The target is a bacterial GYD domain protein: MSKYLFKSRLAPEGLKGLLSEGATARREAVERMVEGLGGRVESMYWAFGDDDVYVTAELPGNTSAAAMGMVVSSVGGVRTSTVVLLSADEIDEAARQKVQYRAPGA

The starting antibody Fv, with its heavy chain (HC) and light chain (LC) each numbered sequentially, is: VH: QVQLVQSGAEVKKPGASVKVSCKGSGYTFTEYAMHWVRQAPGQRLEWIGEIVPAIDKIRYNQKFKGRVTLTVDISASTAYMELSSLRSEDTAVYYCARNQLMIFGAAIWGQGTLVTVSS VL: DVVMTQSPLSLPVTPGEPASISCRSSQSFSGLLGGLFINWYLQKPGQSPQLLIYGASNRASGVPDRFSGSGSGTDFTLKISRVEAEDVGVYYCMQALHVPLTFGQGTKVEIK

A model of the two together, with the target as the first chain:
Amino acid sequence: MSKYLFKSRLAPEGLKGLLSEGATARREAVERMVEGLGGRVESMYWAFGDDDVYVTAELPGNTSAAAMGMVVSSVGGVRTSTVVLLSADEIDEAARQKVQYRAPGA
Amino acid sequence: QVQLVQSGAEVKKPGASVKVSCKGSGYTFTEYAMHWVRQAPGQRLEWIGEIVPAIDKIRYNQKFKGRVTLTVDISASTAYMELSSLRSEDTAVYYCARNQLMIFGAAIWGQGTLVTVSS
Amino acid sequence: DVVMTQSPLSLPVTPGEPASISCRSSQSFSGLLGGLFINWYLQKPGQSPQLLIYGASNRASGVPDRFSGSGSGTDFTLKISRVEAEDVGVYYCMQALHVPLTFGQGTKVEIK
């Protein structure tokens, strides 16, 4: 299982849909989608910033995360971006990897 | 190719239990939810429940309150539906069905298992 | 439970004619994601159900383009532009959002 952050922006028709549907019903729909992809919603919040909705979820992998993004993007009024999240242990493992880089002209 | 292969037909007496198996192949078993649906003769399709193997989450239709148990054996890529305290009205074809990416609910269906409950 | 009500329940057709099946839900599937949870199935005589339409309007893989789905809110429609003999069977709508997941009564399409 991997962890992902989905950030979404609502266009005006997307906001009208949320006002009609209610935030609780929208969370239930998102939970059903993520469970259908073999995963679990960790958190879901609405925000007042550059993005309107933040969802963290555990999913089997990148294909599942891409499918989630594609499903949400296929409905009108929402744009979604996906961020892969890494744990501290995963970052420590990355720091132990050997990466060879040779600057141009060196 | 994705296939769901169910166990064979069963004849049971009222009060007994039945356990139907559904073996999945051609996909990673833990990446998809498994649904169970039944159809009594001449009747509509009726959802029994679902199990999401990766998160150990099960949802039941409350109509079957306390009589149905859904389990999985991940190492065998097999889902099980057990129905207890059988009644004559439980005579039906029982289906397993898997969702698909971008498709919620039942998308790919097993061949069905006839369970007959008669005295 | 969300009740899915189909109309008509029986639909005799002549090959080559169009057919239309209505499905009405007791709860609205309005909002951004609601329609994603509406599916249509065909159960041919003696067979398992097969998916025709998902997300209210998307044809499943291998489904001929004479089948189309539409609708929103509480009202959903399956259309067959020209019925063929192989299209006989029982058609079901289904909602996949609210537990328990529920199917319509079925519409039996048969050649008259």

All structures and binding effects described here are predicted by computation, and none has been measured.

The first mutant combines HC H35E with HC V52H and is predicted to bind more weakly than the starting design. It places an acid in CDR-H1 and exchanges a small hydrophobic side chain in CDR-H2 for a larger, polar ring. Neither antibody can be placed reliably on the target, so no contact explains the difference. The starting design remains the current lead.

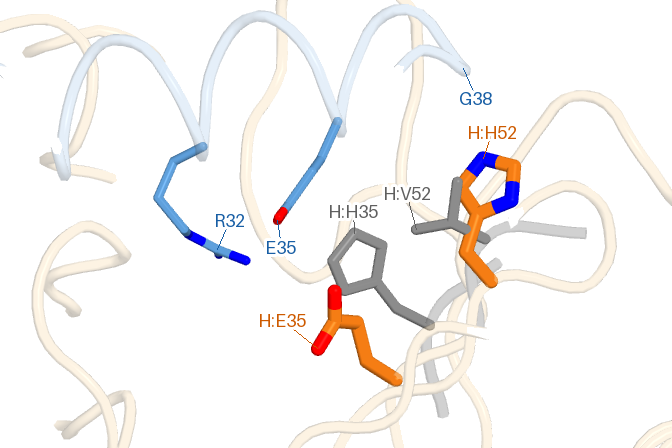
HC V52H and HC H35E are shown with target Arg32, Glu35 and Gly38, with old side chains in gray, new ones in orange and target residues in blue. The close-ups each come from a single predicted structure, whose polar contacts are dashed; the text goes by what most predictions agree on, which may be fewer bonds.

Pairing HC I55P with LC G31I is predicted to impair binding. Proline restricts the backbone of CDR-H2, while isoleucine removes the freedom that glycine gives CDR-L1. Either could distort its loop, but this is conjecture, because the binding geometry is uncertain both before and after. Neither mutation is kept.

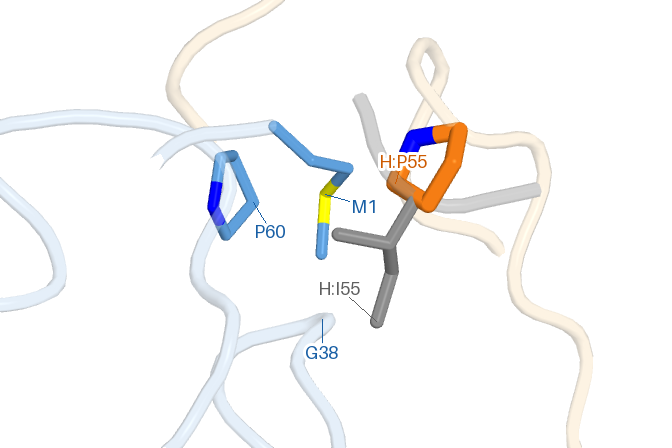
HC I55P is shown with target Met1, Gly38 and Pro60, with the old binder superimposed on the new pose.

With HC E31Y alone, predicted affinity rises. The antibody now adopts a defined position, in which the new CDR-H1 tyrosine rests against target Pro60. Aromatic rings pair well with the nonpolar ring of proline, whereas glutamate offers little comparable surface and is costly to remove from water. That is a plausible source of the gain, although the old glutamate has no reliable contacts for comparison. This mutant becomes the current lead.

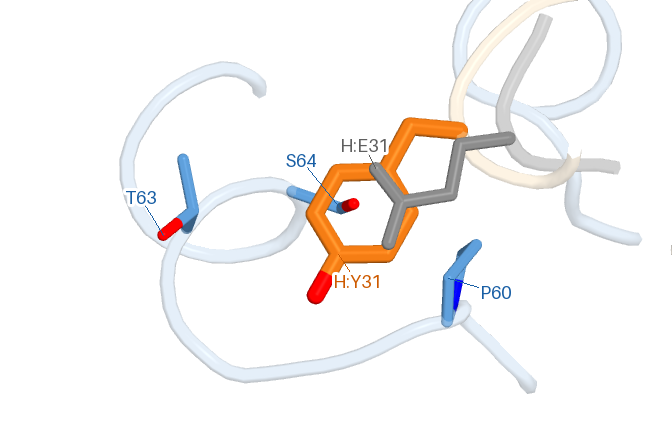
HC E31Y is shown with target Pro60, Thr63 and Ser64.

When HC I55Y and LC G34E are added, the modelled interface improves. In CDR-H2, HC Ile55 lies against target Met1 and Arg40. Tyrosine preserves those contacts, extends to target Gly39 and forms a hydrogen bond with target Glu58, which an isoleucine side chain cannot do. In CDR-L1, LC Gly34 has no persistent partner, and its glutamate replacement sits near target Glu21, where the like charges should repel.

The surrounding interface also shifts. HC Ala54, Leu101 and Met102 gain contact with target Met1, Thr63 and Ala67, respectively, while LC Leu33 leaves target Met33 and LC Leu97 and His98 disengage from target Glu28. Chemistry points to the tyrosine as the likelier benefit, but the pair does not separate the two effects. Both mutations enter the current lead.

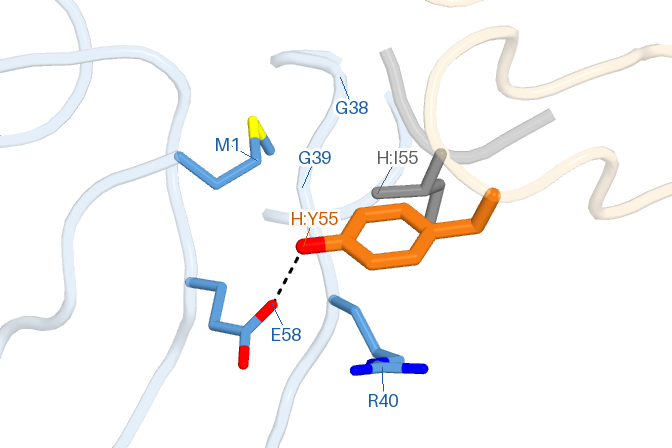
HC I55Y is shown with target Met1, Gly38, Gly39, Arg40 and Glu58.

A mutant carrying the reversion HC Y55I together with LC L101H is expected to be a weaker binder. Isoleucine retains contact with target Arg40 but gives up target Met1, Gly39 and the hydrogen bond to Glu58. In CDR-L3, LC Leu101 only grazes target Arg32, and histidine makes no lasting contact at all. Target Arg32 also loses its salt bridge to HC Glu50 and its hydrogen bond to the backbone of LC Ala96, although HC Lys57 gains contact with target Glu35. The result fits a useful role for HC Tyr55, but the losses around the target's Arg32 may matter too. The current lead is unchanged.

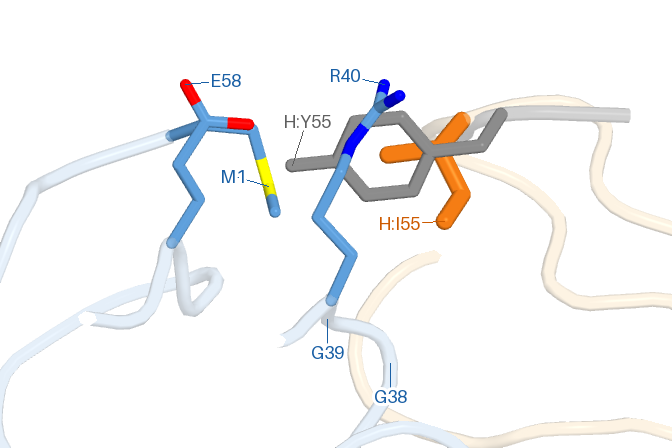
HC Y55I is shown with target Met1, Gly38, Gly39, Arg40 and Glu58.

Predicted affinity falls with LC L32N and LC L97T. In CDR-L1, LC Leu32 nestles against target Arg26, Val75 and Val78, and its backbone hydrogen bonds to target Glu21. Asparagine instead touches target Gly14 and Val78 and hydrogen bonds to target Arg26 and the backbone of Gly76. In CDR-L3, LC Leu97 covers target Ala29, whereas threonine merely brushes target Arg32.

Elsewhere, HC Arg59 gains a salt bridge to target Glu31 and LC Val99 meets target Arg32, but HC Phe104 loses target Leu37. The new polar interactions apparently fail to repay the lost hydrophobic contact, perhaps because polar groups must surrender bonds to water to form them. Both leucines are retained.

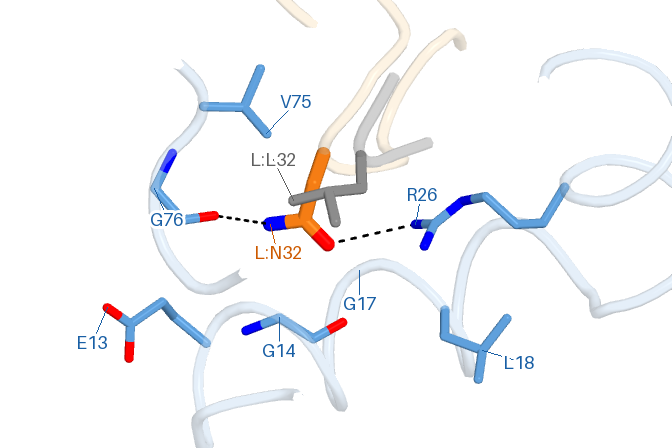
LC L32N is shown with target Glu13, Gly14, Gly17, Leu18, Arg26, Val75 and Gly76.

The combination of HC Y32E and LC L32V is computed to be strongly unfavorable. HC Tyr32 in CDR-H1 makes only glancing contact with target Gly36, Leu37 and Gly38, and glutamate still skims the glycines. Larger changes occur nearby: HC Ala33 loses both its close fit and its main-chain hydrogen bond with target Gly36, and HC Val52 separates from target Glu35. LC Val32 keeps the backbone bond to target Glu21 and the contact with Val75, but not those with target Arg26 and Val78. One reading is that a charge in place of the aromatic ring unsettles CDR-H1, though this mutant alone cannot assign the blame. It is set aside.

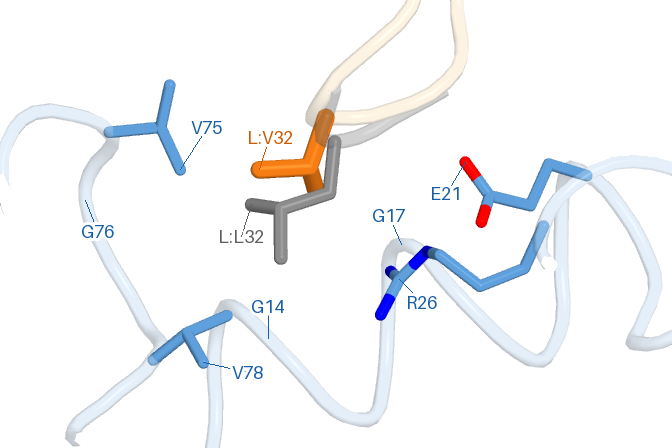
LC L32V is shown with target Gly14, Gly17, Glu21, Arg26, Val75, Gly76 and Val78.

With HC A33N and LC G31H, the modelled interface deteriorates sharply. In the current lead, HC Ala33 sits against target Gly36, close enough for their backbones to hydrogen bond, while LC Gly31 lightly touches target Glu21. The mutant has no dependable binding geometry, so its new contacts cannot be described. Both mutations enlarge a small residue, and either crowding at the backbone contact or lost flexibility in CDR-L1 could be responsible. Neither is carried forward.

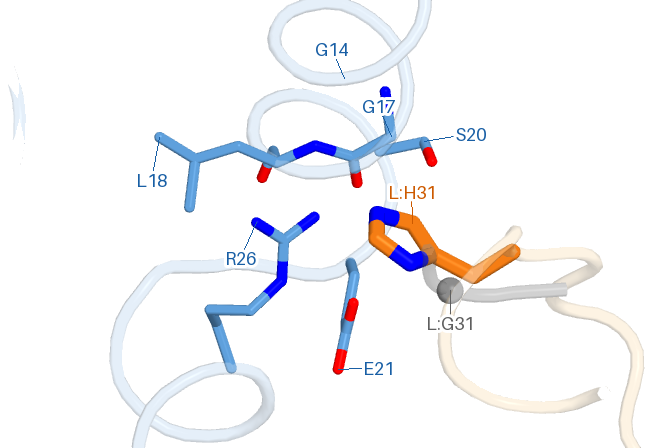
LC G31H is shown with target Gly14, Gly17, Leu18, Ser20, Glu21 and Arg26.

Introducing HC Y32F with LC L101N is predicted to improve binding. Phenylalanine skims target Gly36, Leu37 and Gly38 just as tyrosine does, and asparagine, like the leucine it replaces, only grazes target Arg32. HC Arg59 now lies against target Arg32 and LC Leu33 regains target Met33, while HC Leu101 loses target Thr63. The contacts of the mutated residues do not explain the gain, which may reflect a small adjustment of the whole interface. Neither mutation can be credited separately, and both join the current lead.

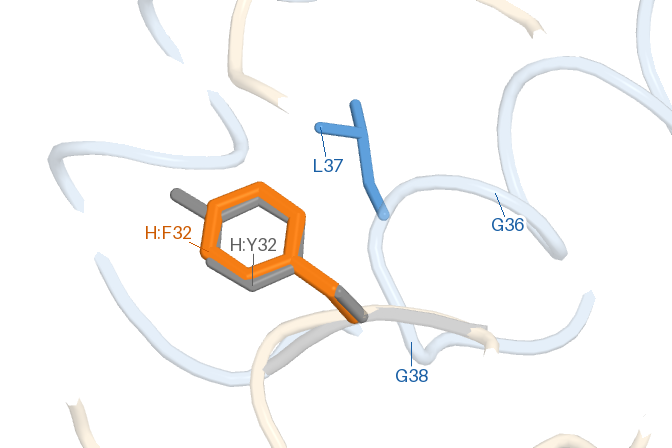
HC Y32F is shown with target Gly36, Leu37 and Gly38.

The single mutation HC A54N makes predicted affinity fall steeply. HC Ala54 in CDR-H2 presents its methyl group to target Met1, and with asparagine there the antibody can no longer be positioned with confidence. The effect belongs to this position, and a reasonable inference is that the site has little room for a larger side chain, or little tolerance for a polar one. Alanine stays.

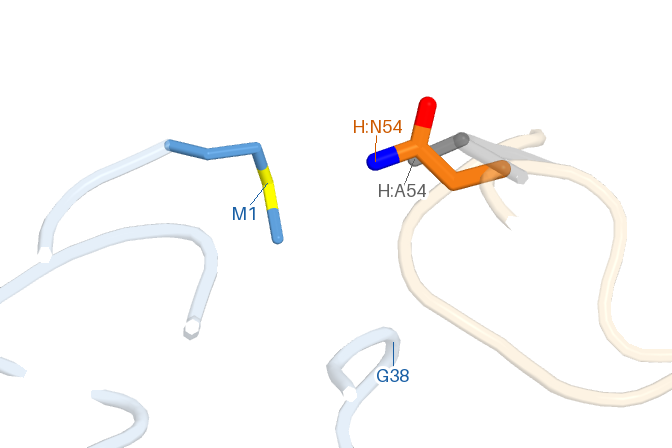
HC A54N is shown with target Met1 and Gly38.

The mutant with HC F32M and HC A54V is expected to be a much weaker binder. It replaces the ring that borders target Gly36, Leu37 and Gly38 as well as the alanine that meets target Met1, and it yields no trustworthy model of the complex. Since nonpolar valine and polar asparagine at HC position 54 both accompany large losses, size is a more consistent explanation than polarity. Removal of the aromatic ring may contribute as well. The current lead stands.

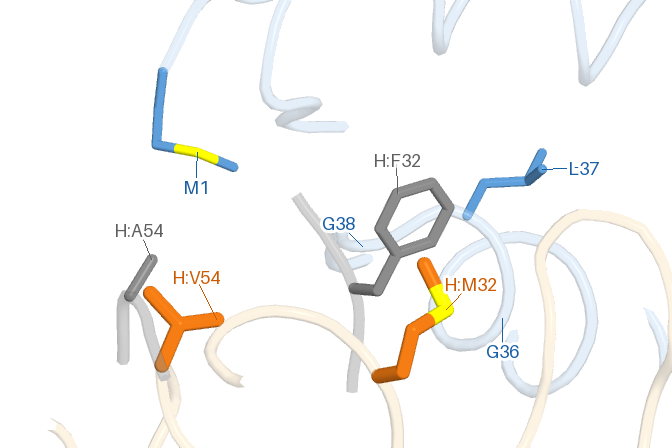
HC F32M and HC A54V are shown with target Met1, Gly36, Leu37 and Gly38.

Together, HC V52F and HC F104W are predicted to impair binding severely. HC Val52 fits against target Glu35 and Gly38, whereas phenylalanine keeps only the glutamate. In CDR-H3, HC Phe104 occupies a hydrophobic patch formed by target Met33, Leu37 and Val71. Tryptophan holds that patch, adds target Gly36 and hydrogen bonds to the backbone of target Arg32 and Met33. LC Leu33 also reaches target Val30, and LC His98 bonds to target Glu28.

Against these gains, HC Ala33 loses its contact and main-chain bond with target Gly36, and HC Arg59 no longer lies against target Arg32. The added bulk may prevent CDR-H1 from seating closely, so richer contacts at one residue need not mean a better interface. Both mutations are discarded.

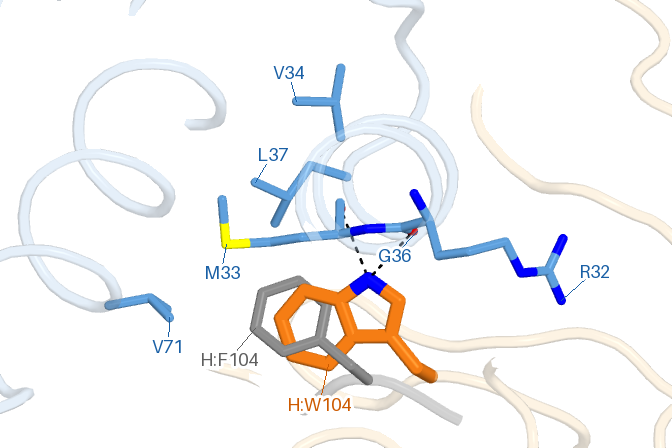
HC F104W is shown with target Arg32, Met33, Val34, Gly36, Leu37 and Val71.

On its own, LC L32V leaves predicted affinity essentially unchanged. Valine preserves the backbone hydrogen bond to target Glu21 and the contacts with target Arg26 and Val75, giving up only target Val78. A shorter hydrophobic side chain therefore seems adequate. This also suggests that HC Y32E drives the large loss in the earlier pairing, although the two mutants come from slightly different leads. With no clear gain from valine, the current lead keeps leucine.

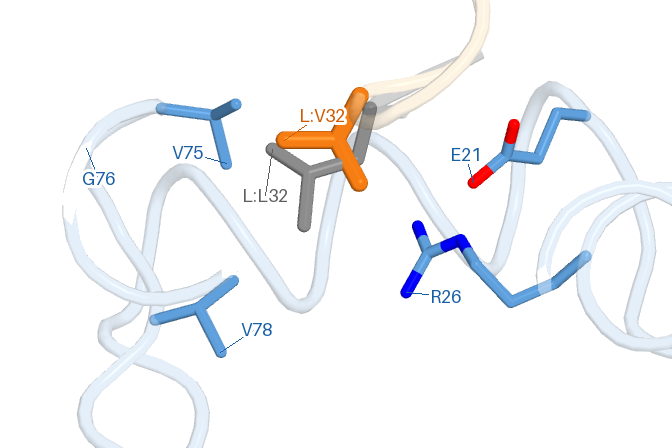
LC L32V is shown with target Glu21, Arg26, Val75, Gly76 and Val78.

Combining HC M102W with LC F37I is computed to be highly unfavorable. HC Met102 in CDR-H3 lies along a target helix, touching Ala67, Met70 and Val71, and the more rigid tryptophan misses target Ala67. LC Phe37 in CDR-L1 spans target Ala29, Arg32 and Met33, while isoleucine finds no stable partner.

The backbone bond from LC Leu32 to target Glu21 also disappears, as do the contacts of LC Leu33 with target Arg26 and Val72. A new main-chain bond between HC Tyr31 and target Gly38, and new interactions of LC Val99 and Asn101 with target Arg32, evidently do not compensate. Loosening of CDR-L1 is a likely cause, but the two mutations cannot be judged apart, and neither is adopted.

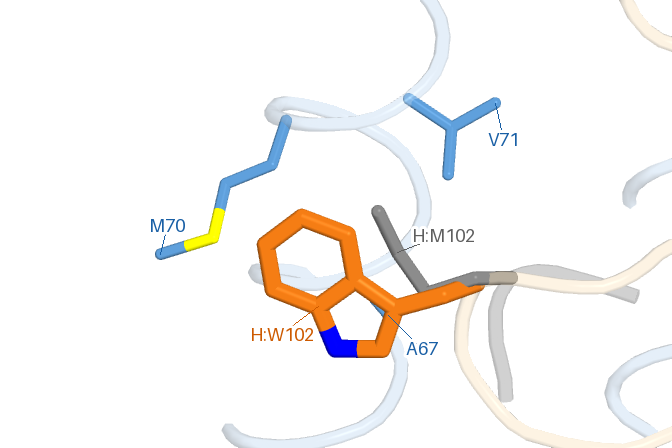
HC M102W is shown with target Ala67, Met70 and Val71.

With LC G31Q, the modelled interface deteriorates. Glutamine makes fuller contact with target Glu21 than glycine does, but neighboring LC Leu32 loses its backbone hydrogen bond to that residue while gaining contact with target Gly14. LC Leu33 also parts from target Val75. Glycine may permit a loop shape that seats both leucines, an interpretation consistent with the losses in the paired mutants containing LC G31I and LC G31H. Glycine is retained.

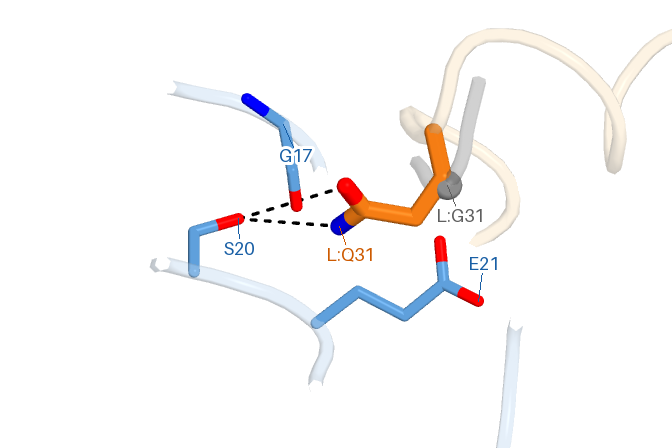
LC G31Q is shown with target Gly17, Ser20 and Glu21.

The best design overall carries HC E31Y, Y32F and I55Y together with LC G34E and L101N. It is expected to be a much stronger binder than the starting antibody, and its interface is modelled with moderate confidence.

Its sequence is: VH: QVQLVQSGAEVKKPGASVKVSCKGSGYTFTYFAMHWVRQAPGQRLEWIGEIVPAYDKIRYNQKFKGRVTLTVDISASTAYMELSSLRSEDTAVYYCARNQLMIFGAAIWGQGTLVTVSS VL: DVVMTQSPLSLPVTPGEPASISCRSSQSFSGLLEGLFINWYLQKPGQSPQLLIYGASNRASGVPDRFSGSGSGTDFTLKISRVEAEDVGVYYCMQALHVPNTFGQGTKVEIK

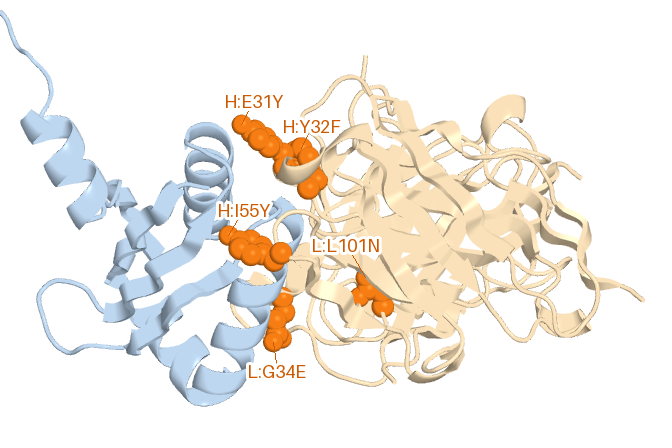
The whole final complex is shown with the target in pale blue, the binder in pale orange and the side chains that differ from the start as orange spheres.

Against this target, the predictions favor hydrophobic coverage of the helical surface around target Ala29, Met33, Leu37, Ala67, Val71 and Val75. HC Leu101, Met102 and Phe104 provide it along with LC Leu32, Leu33, Leu36, Phe37 and Leu97, and valine is tolerated at LC position 32. Beside this patch, they favor tyrosine at HC position 31, against target Pro60, and probably at HC position 55, where it can both lie against target Met1 and Arg40 and hydrogen bond to target Glu58. The best model also pairs complementary charges, HC Glu50 with target Arg32 and HC Lys57 and Arg59 with target Glu35, although no mutant tests these directly.

Small residues appear to matter as well: alanine at HC position 54, glycine at LC position 31 and probably alanine at HC position 33, whose backbone bonds to target Gly36. The predictions argue against enlarging them. With less certainty, because the evidence comes from paired mutations, they also argue against removing the aromatic ring at HC position 32 or LC position 37, making LC Leu32 and Leu97 polar, or adding bulk at HC positions 52, 102 and 104. Above all, they disfavor new side-chain contacts that come at the cost of the backbone hydrogen bonds to target Gly36 and Glu21.